# A nanobody against a molybdopterin-binding domain protein

The starting design was a 121-residue nanobody (VHH) modelled against an oxidoreductase molybdopterin-binding domain-containing protein from an unclassified Ammoniphilus. All structures and binding outcomes here were computed from modelled interfaces, and none was measured.

Target, possibly a single domain of the protein: MDWKLCITDPSQEKRIISLEDMERWKDASVPVEDVVPGKQAEAVYLKKIFEELNIPMKNFTQAKVEAEDGFSQQVDRENLETSFLVYKQKGELLTKGFPARLYVPSAPDCLNVKSVVLIELN

Starting binder: QVQLVESGGGLVQAGGSLRLSCAASGFTISTYTAYWYRQAPGKEREWVAAISWSGDDTRYADSVKGRFTISRDNAKNTVYLQMNSLKPEDTAVYYCNVRNDGFYVEDEDYWGQGTQVTVSA

Numbering runs sequentially along each chain and follows no antibody scheme.

The binder's Y35, W47 and A50 gathered around F71 on a target strand, while its Y37 hydrogen-bonded to target D69. CDR2 lay against the target loop carrying D109 and L111. CDR3 formed salt bridges, pairing its R99 with target D69 and its aspartates with target R101 and K114. Each design below made one or more swaps in the template, meaning the best binder up to that point.

## 1. S52Y/R59H

In CDR2, S52 rested on target L111 and R59 hydrogen-bonded to target Q73. Binding after S52Y/R59H was predicted to be weaker. No reliable pose emerged, so crowding by the tyrosine and the shorter reach of histidine were only possible explanations.

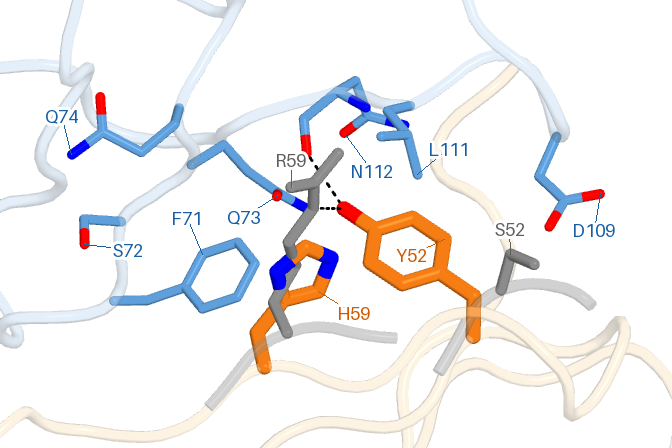
S52Y/R59H near target F71, Q73 and L111, with old side chains gray, new ones orange and target residues blue. Here and below, any dashes link polar atoms that lie close in one sampled model; the text goes by what most predictions agree on, which may be fewer bonds.

## 2. Y35D/S52R

Y35 in CDR1 lay against target F71, and S52 against target L111. Checked in silico, Y35D/S52R looked like a downgrade. The binder's placement was uncertain, but both swaps put charge beside hydrophobic side chains, which may have been costly.

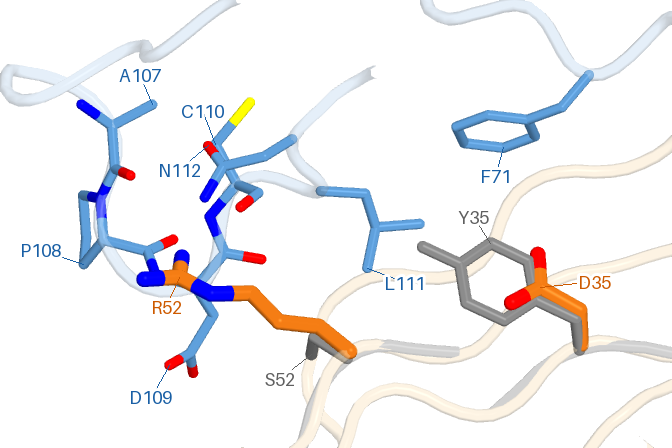
Y35D/S52R laid onto the earlier pose, near target F71, D109 and L111.

## 3. D107N

D107 in CDR3 formed salt bridges with target R101 and K114 and a backbone hydrogen bond to target K96. D107N seemed to hurt predicted binding. The pose was unresolved, but asparagine keeps aspartate's shape without its charge, suggesting that this template benefited from the attraction.

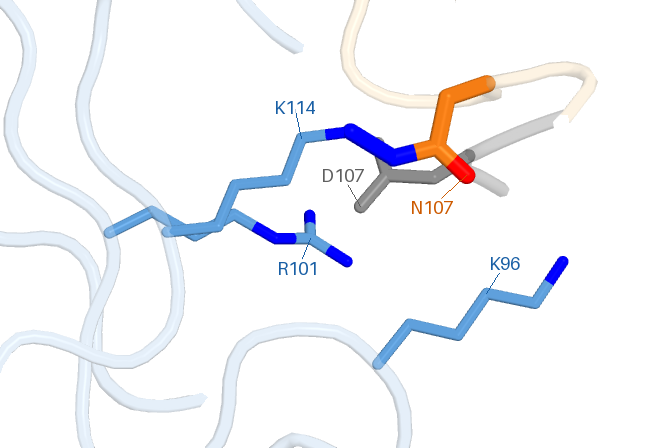
D107N with target K96, R101 and K114.

## 4. E106F/D107Y

E106 in CDR3 only grazed target K39, while D107 engaged target K96, R101 and K114. With E106F/D107Y in place, the binder was expected to underperform the template. It found no dependable pose. Trading acids for aromatic rings plausibly suited this basic surface poorly.

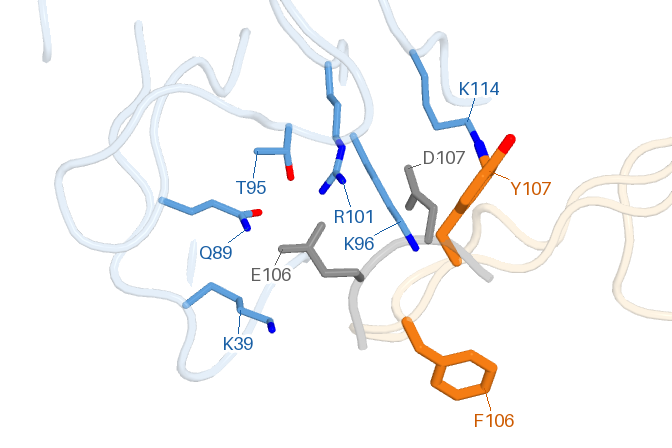
E106F/D107Y near target K39, K96, R101 and K114.

## 5. A50M/D101H

A50 in CDR2 touched target F71, and D101 in CDR3 paired with target K114. Binding after A50M/D101H was predicted to be weaker. Without a trustworthy pose, crowding by methionine could not be distinguished from loss of the salt bridge.

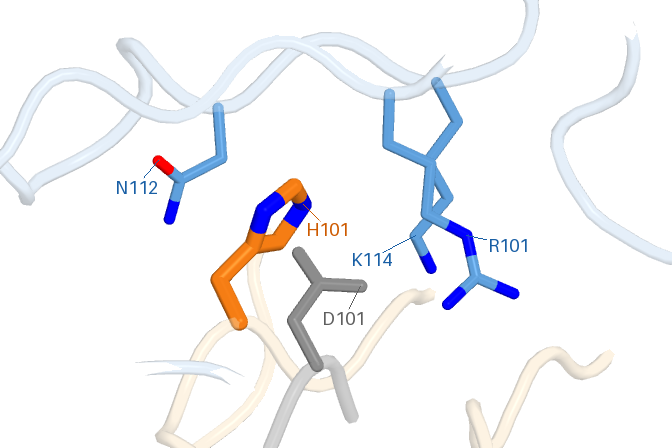
D101H with target R101, N112 and K114.

## 6. D56G

D56 in CDR2 sat close to target D109, another negative charge. Checked in silico, D56G looked like an upgrade. The glycine's backbone hydrogen-bonded to target D109. Removing the acid probably relieved repulsion, and glycine's flexibility may have helped the loop settle. This design became the template.

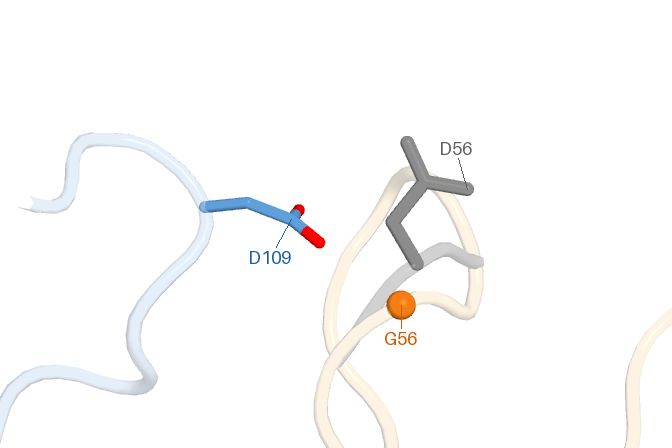
D56G beside target D109.

## 7. D101Q

In the new template, binder D101 only brushed target K114. D101Q seemed to hurt predicted binding. The glutamine hydrogen-bonded to the backbone of target C110, and binder Y104 met target P37. However, binder D57 lost its hydrogen bonds to target Q73 and L111, and binder R59 left target F71. The local gain apparently came at the expense of CDR2.

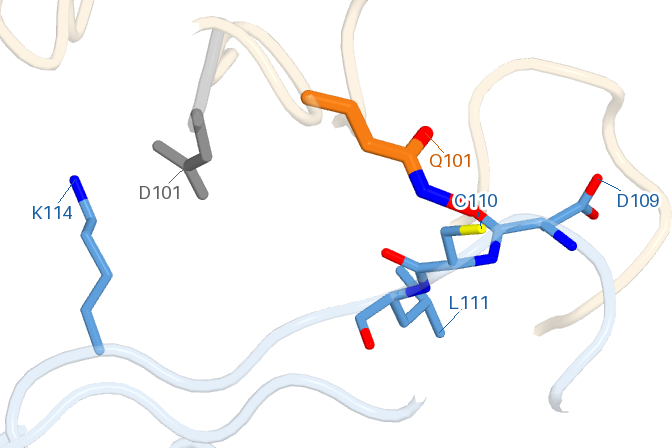
D101Q near target C110, L111 and K114.

## 8. D107N

This swap was repeated on the template carrying G56, where D107 contacted target K96 and still paired with target R101 and K114. With D107N in place, the binder was expected to underperform the template. The asparagine kept only a glancing contact with K96, again suggesting that charge helped anchor this arrangement of CDR3.

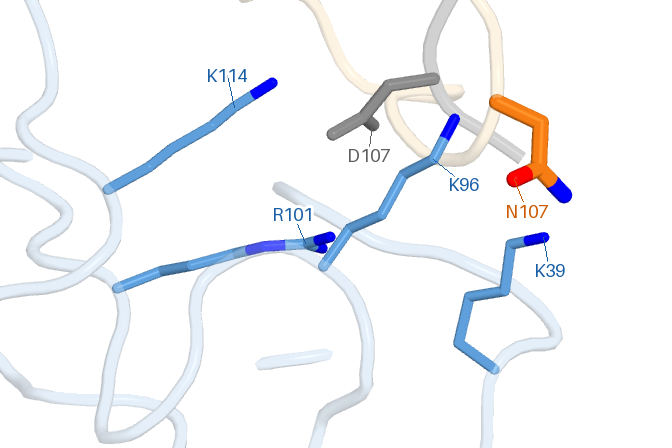
D107N among target K39, K96, R101 and K114.

## 9. T33D/F103W

T33 in CDR1 leaned on target L111, while F103 in CDR3 had no lasting target contact. Binding after T33D/F103W was predicted to be stronger. D33 still touched L111 and the tryptophan reached target P108, although binder D107 no longer packed against target K96. The larger ring may have added useful buried surface, but neither swap was tested alone. Both were carried into the template.

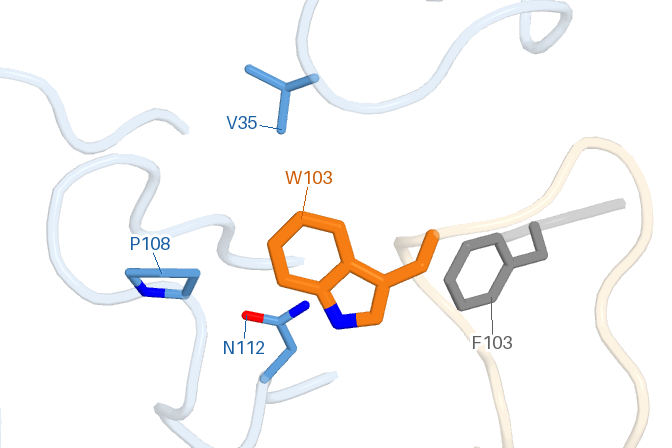
F103W with target V35, P108 and N112.

## 10. D57L

D57 in CDR2 lay against target L111 and hydrogen-bonded to both its backbone and target Q73. Checked in silico, D57L looked like a downgrade. Leucine nestled against target C110 and L111 but made no hydrogen bonds, and binder R59 slipped off target F71. Hydrophobic contact apparently could not replace the polar anchoring.

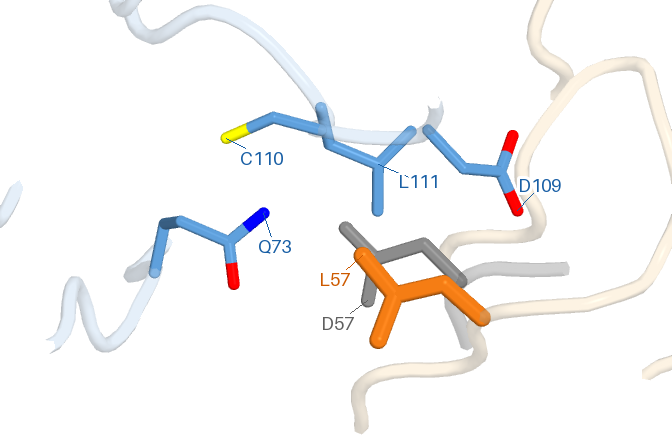
D57L with target Q73, D109, C110 and L111.

## 11. Y104D/D107N

Y104 in CDR3 skimmed target P37 and K39, while D107 now paired with target K39 and R101. Y104D/D107N seemed not to matter for predicted binding, and the template was kept. Neither new residue held a steady contact. D107 may have become less important in this template, or D104 may have compensated by preserving the loop's net charge.

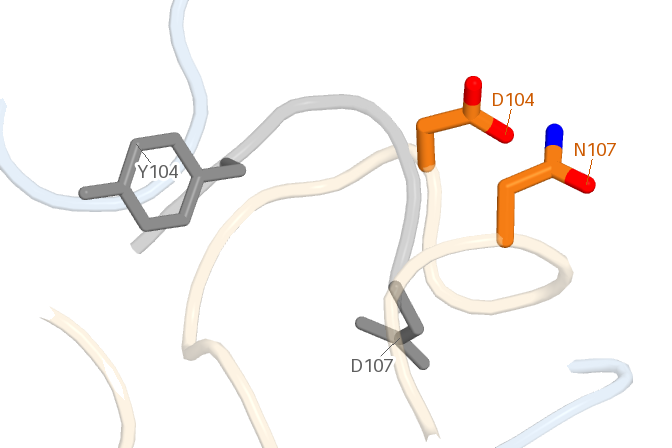
Y104D/D107N with the old binder laid onto the new pose and no target residue near enough to draw.

## 12. Y35T

The ring of binder Y35 lay against target F71. With Y35T in place, the binder was expected to underperform the template by a wide margin. Threonine made no stable contact, binder Y37 lost target D69, and binder W47 lost target G70. A new hydrogen bond from binder R59 to the backbone of target S72 did not compensate. The ring therefore seemed to help seat the neighbouring framework residues too.

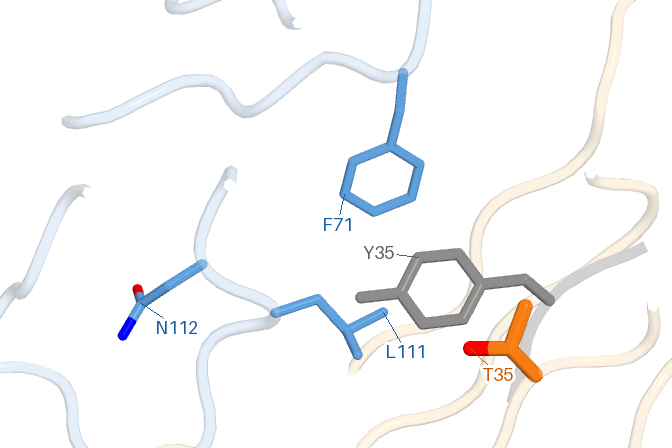
Y35T near target F71, L111 and N112.

## 13. S52T/D57N

Binder S52 hydrogen-bonded to target D109, binder D57 did so to target Q73 and the L111 backbone, and both touched L111. Binding after S52T/D57N was predicted to be far weaker. T52 touched D109 and L111 without the hydrogen bond, and N57 barely reached its neighbours. Binder R59 shifted from target Q73 to L111 and the S72 backbone. These conservative swaps together seemed to unravel a closely fitted polar network.

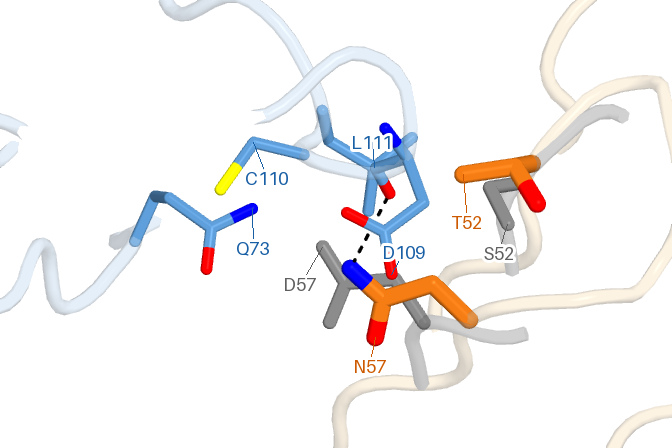
S52T/D57N with target Q73, D109, C110 and L111.

## 14. Y35I/R59Y

Binder Y35 and R59 both contacted target F71, and R59 also hydrogen-bonded to target Q73. Checked in silico, Y35I/R59Y looked like a large downgrade. No convincing pose was found. Losing the ring at position 35 may have contributed, as with Y35T, but the arginine's share was unknown.

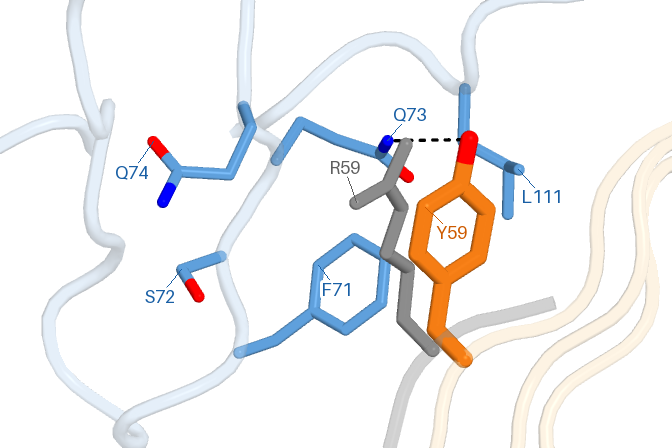
R59Y near target F71, S72, Q73 and L111.

## 15. D57E

Binder D57 bridged target Q73 and the L111 backbone through hydrogen bonds. D57E seemed to hurt predicted binding. Glutamate kept the same contacts, binder R59 gained a hydrogen bond to the backbone of target Q74, and binder R99 moved away from the like charge of target K114. These contacts did not explain the decline, though the longer side chain may have fitted less comfortably.

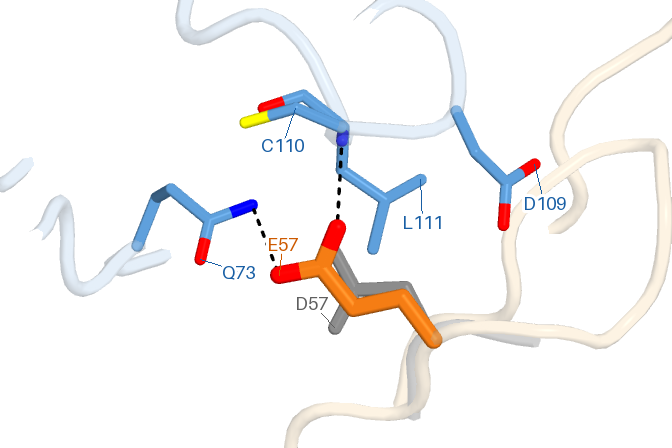
D57E with target Q73, D109, C110 and L111.

## 16. D33F/S52Q

Binder D33 and S52 both touched target L111, with S52 also hydrogen-bonding to target D109. With D33F/S52Q in place, the binder was expected to fall far short of the template. Its pose could not be established. Both replacements were larger and may have crowded the target loop.

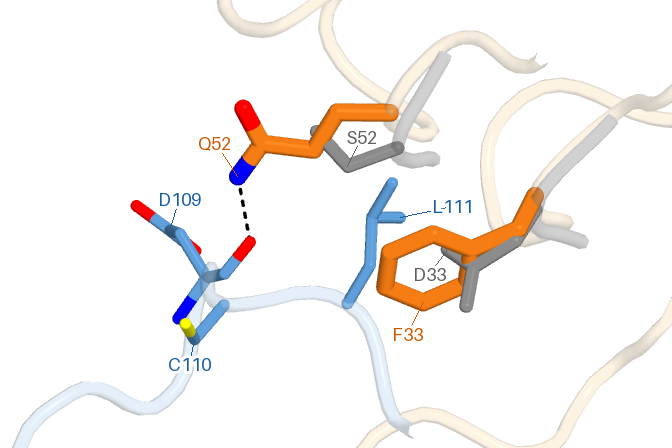
D33F/S52Q near target D109, C110 and L111.

## 17. Y35F/Y104D

Binder Y35 rested on target F71, while Y104 lightly touched target P37 and K39. Binding after Y35F/Y104D was predicted to be stronger, and this design became the template. F35 kept the F71 contact, suggesting that the hydroxyl was dispensable, and D104 had no steady partner.

Elsewhere in CDR3, N100 gained a backbone hydrogen bond to target K114, and W103 reached target V86 and the backbone of V35. Binder D107 lost its salt bridge to target R101, and binder R99 drew away from target K114. A repositioned loop may explain the gain, but neither swap could be credited alone.

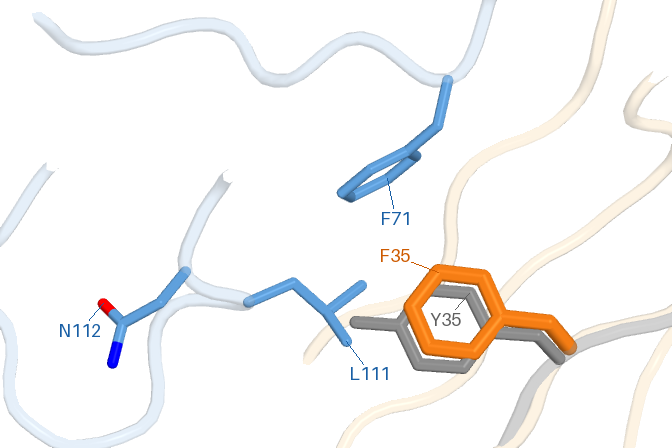
Y35F with target F71, L111 and N112.

## The resulting binder

Design 17 was the best overall, carrying T33D, Y35F, D56G, F103W and Y104D. It was predicted to bind far better than the starting design, with moderate confidence in the modelled interface.

Final binder: QVQLVESGGGLVQAGGSLRLSCAASGFTISTYDAFWYRQAPGKEREWVAAISWSGGDTRYADSVKGRFTISRDNAKNTVYLQMNSLKPEDTAVYYCNVRNDGWDVEDEDYWGQGTQVTVSA

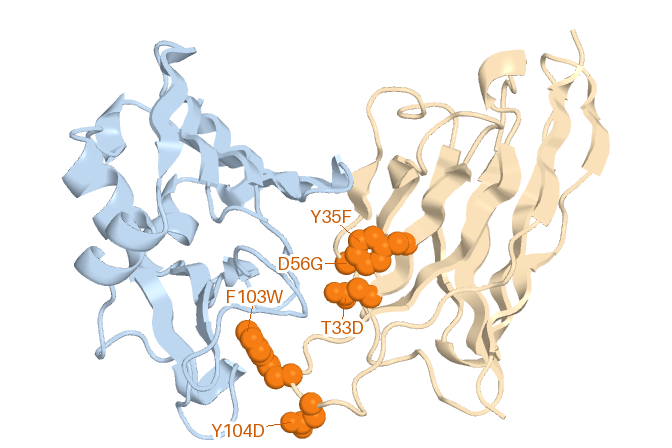
The final complex, with the target pale blue, the binder pale orange and side chains differing from the start as orange spheres.

## What the target favors

Around target F71, the predictions favored an aromatic ring at binder position 35, supported by W47, A50 and R59, with Y37 hydrogen-bonding to target D69 and R99 pairing with it.

Near target D109 and L111, they favored short side chains: serines at binder positions 52 and 54 for hydrogen bonding, glycine at 56, and aspartate at 57, which joined R59 in engaging target Q73. Every design that enlarged position 52 fared worse, though each included another swap.

In CDR3, the favored model laid W103 against a largely hydrophobic patch including target V36, P37, V86, L94 and Y103. Acids met the nearby basic residues, binder D101 pairing with target R101 and binder D109 with target K96. The value of binder D107's charge appeared to depend on the surrounding sequence.

The predictions argued against losing the ring at binder position 35, placing an acid at 56, making 57 longer or hydrophobic, and gaining an isolated contact at the cost of CDR2's hydrogen bonds.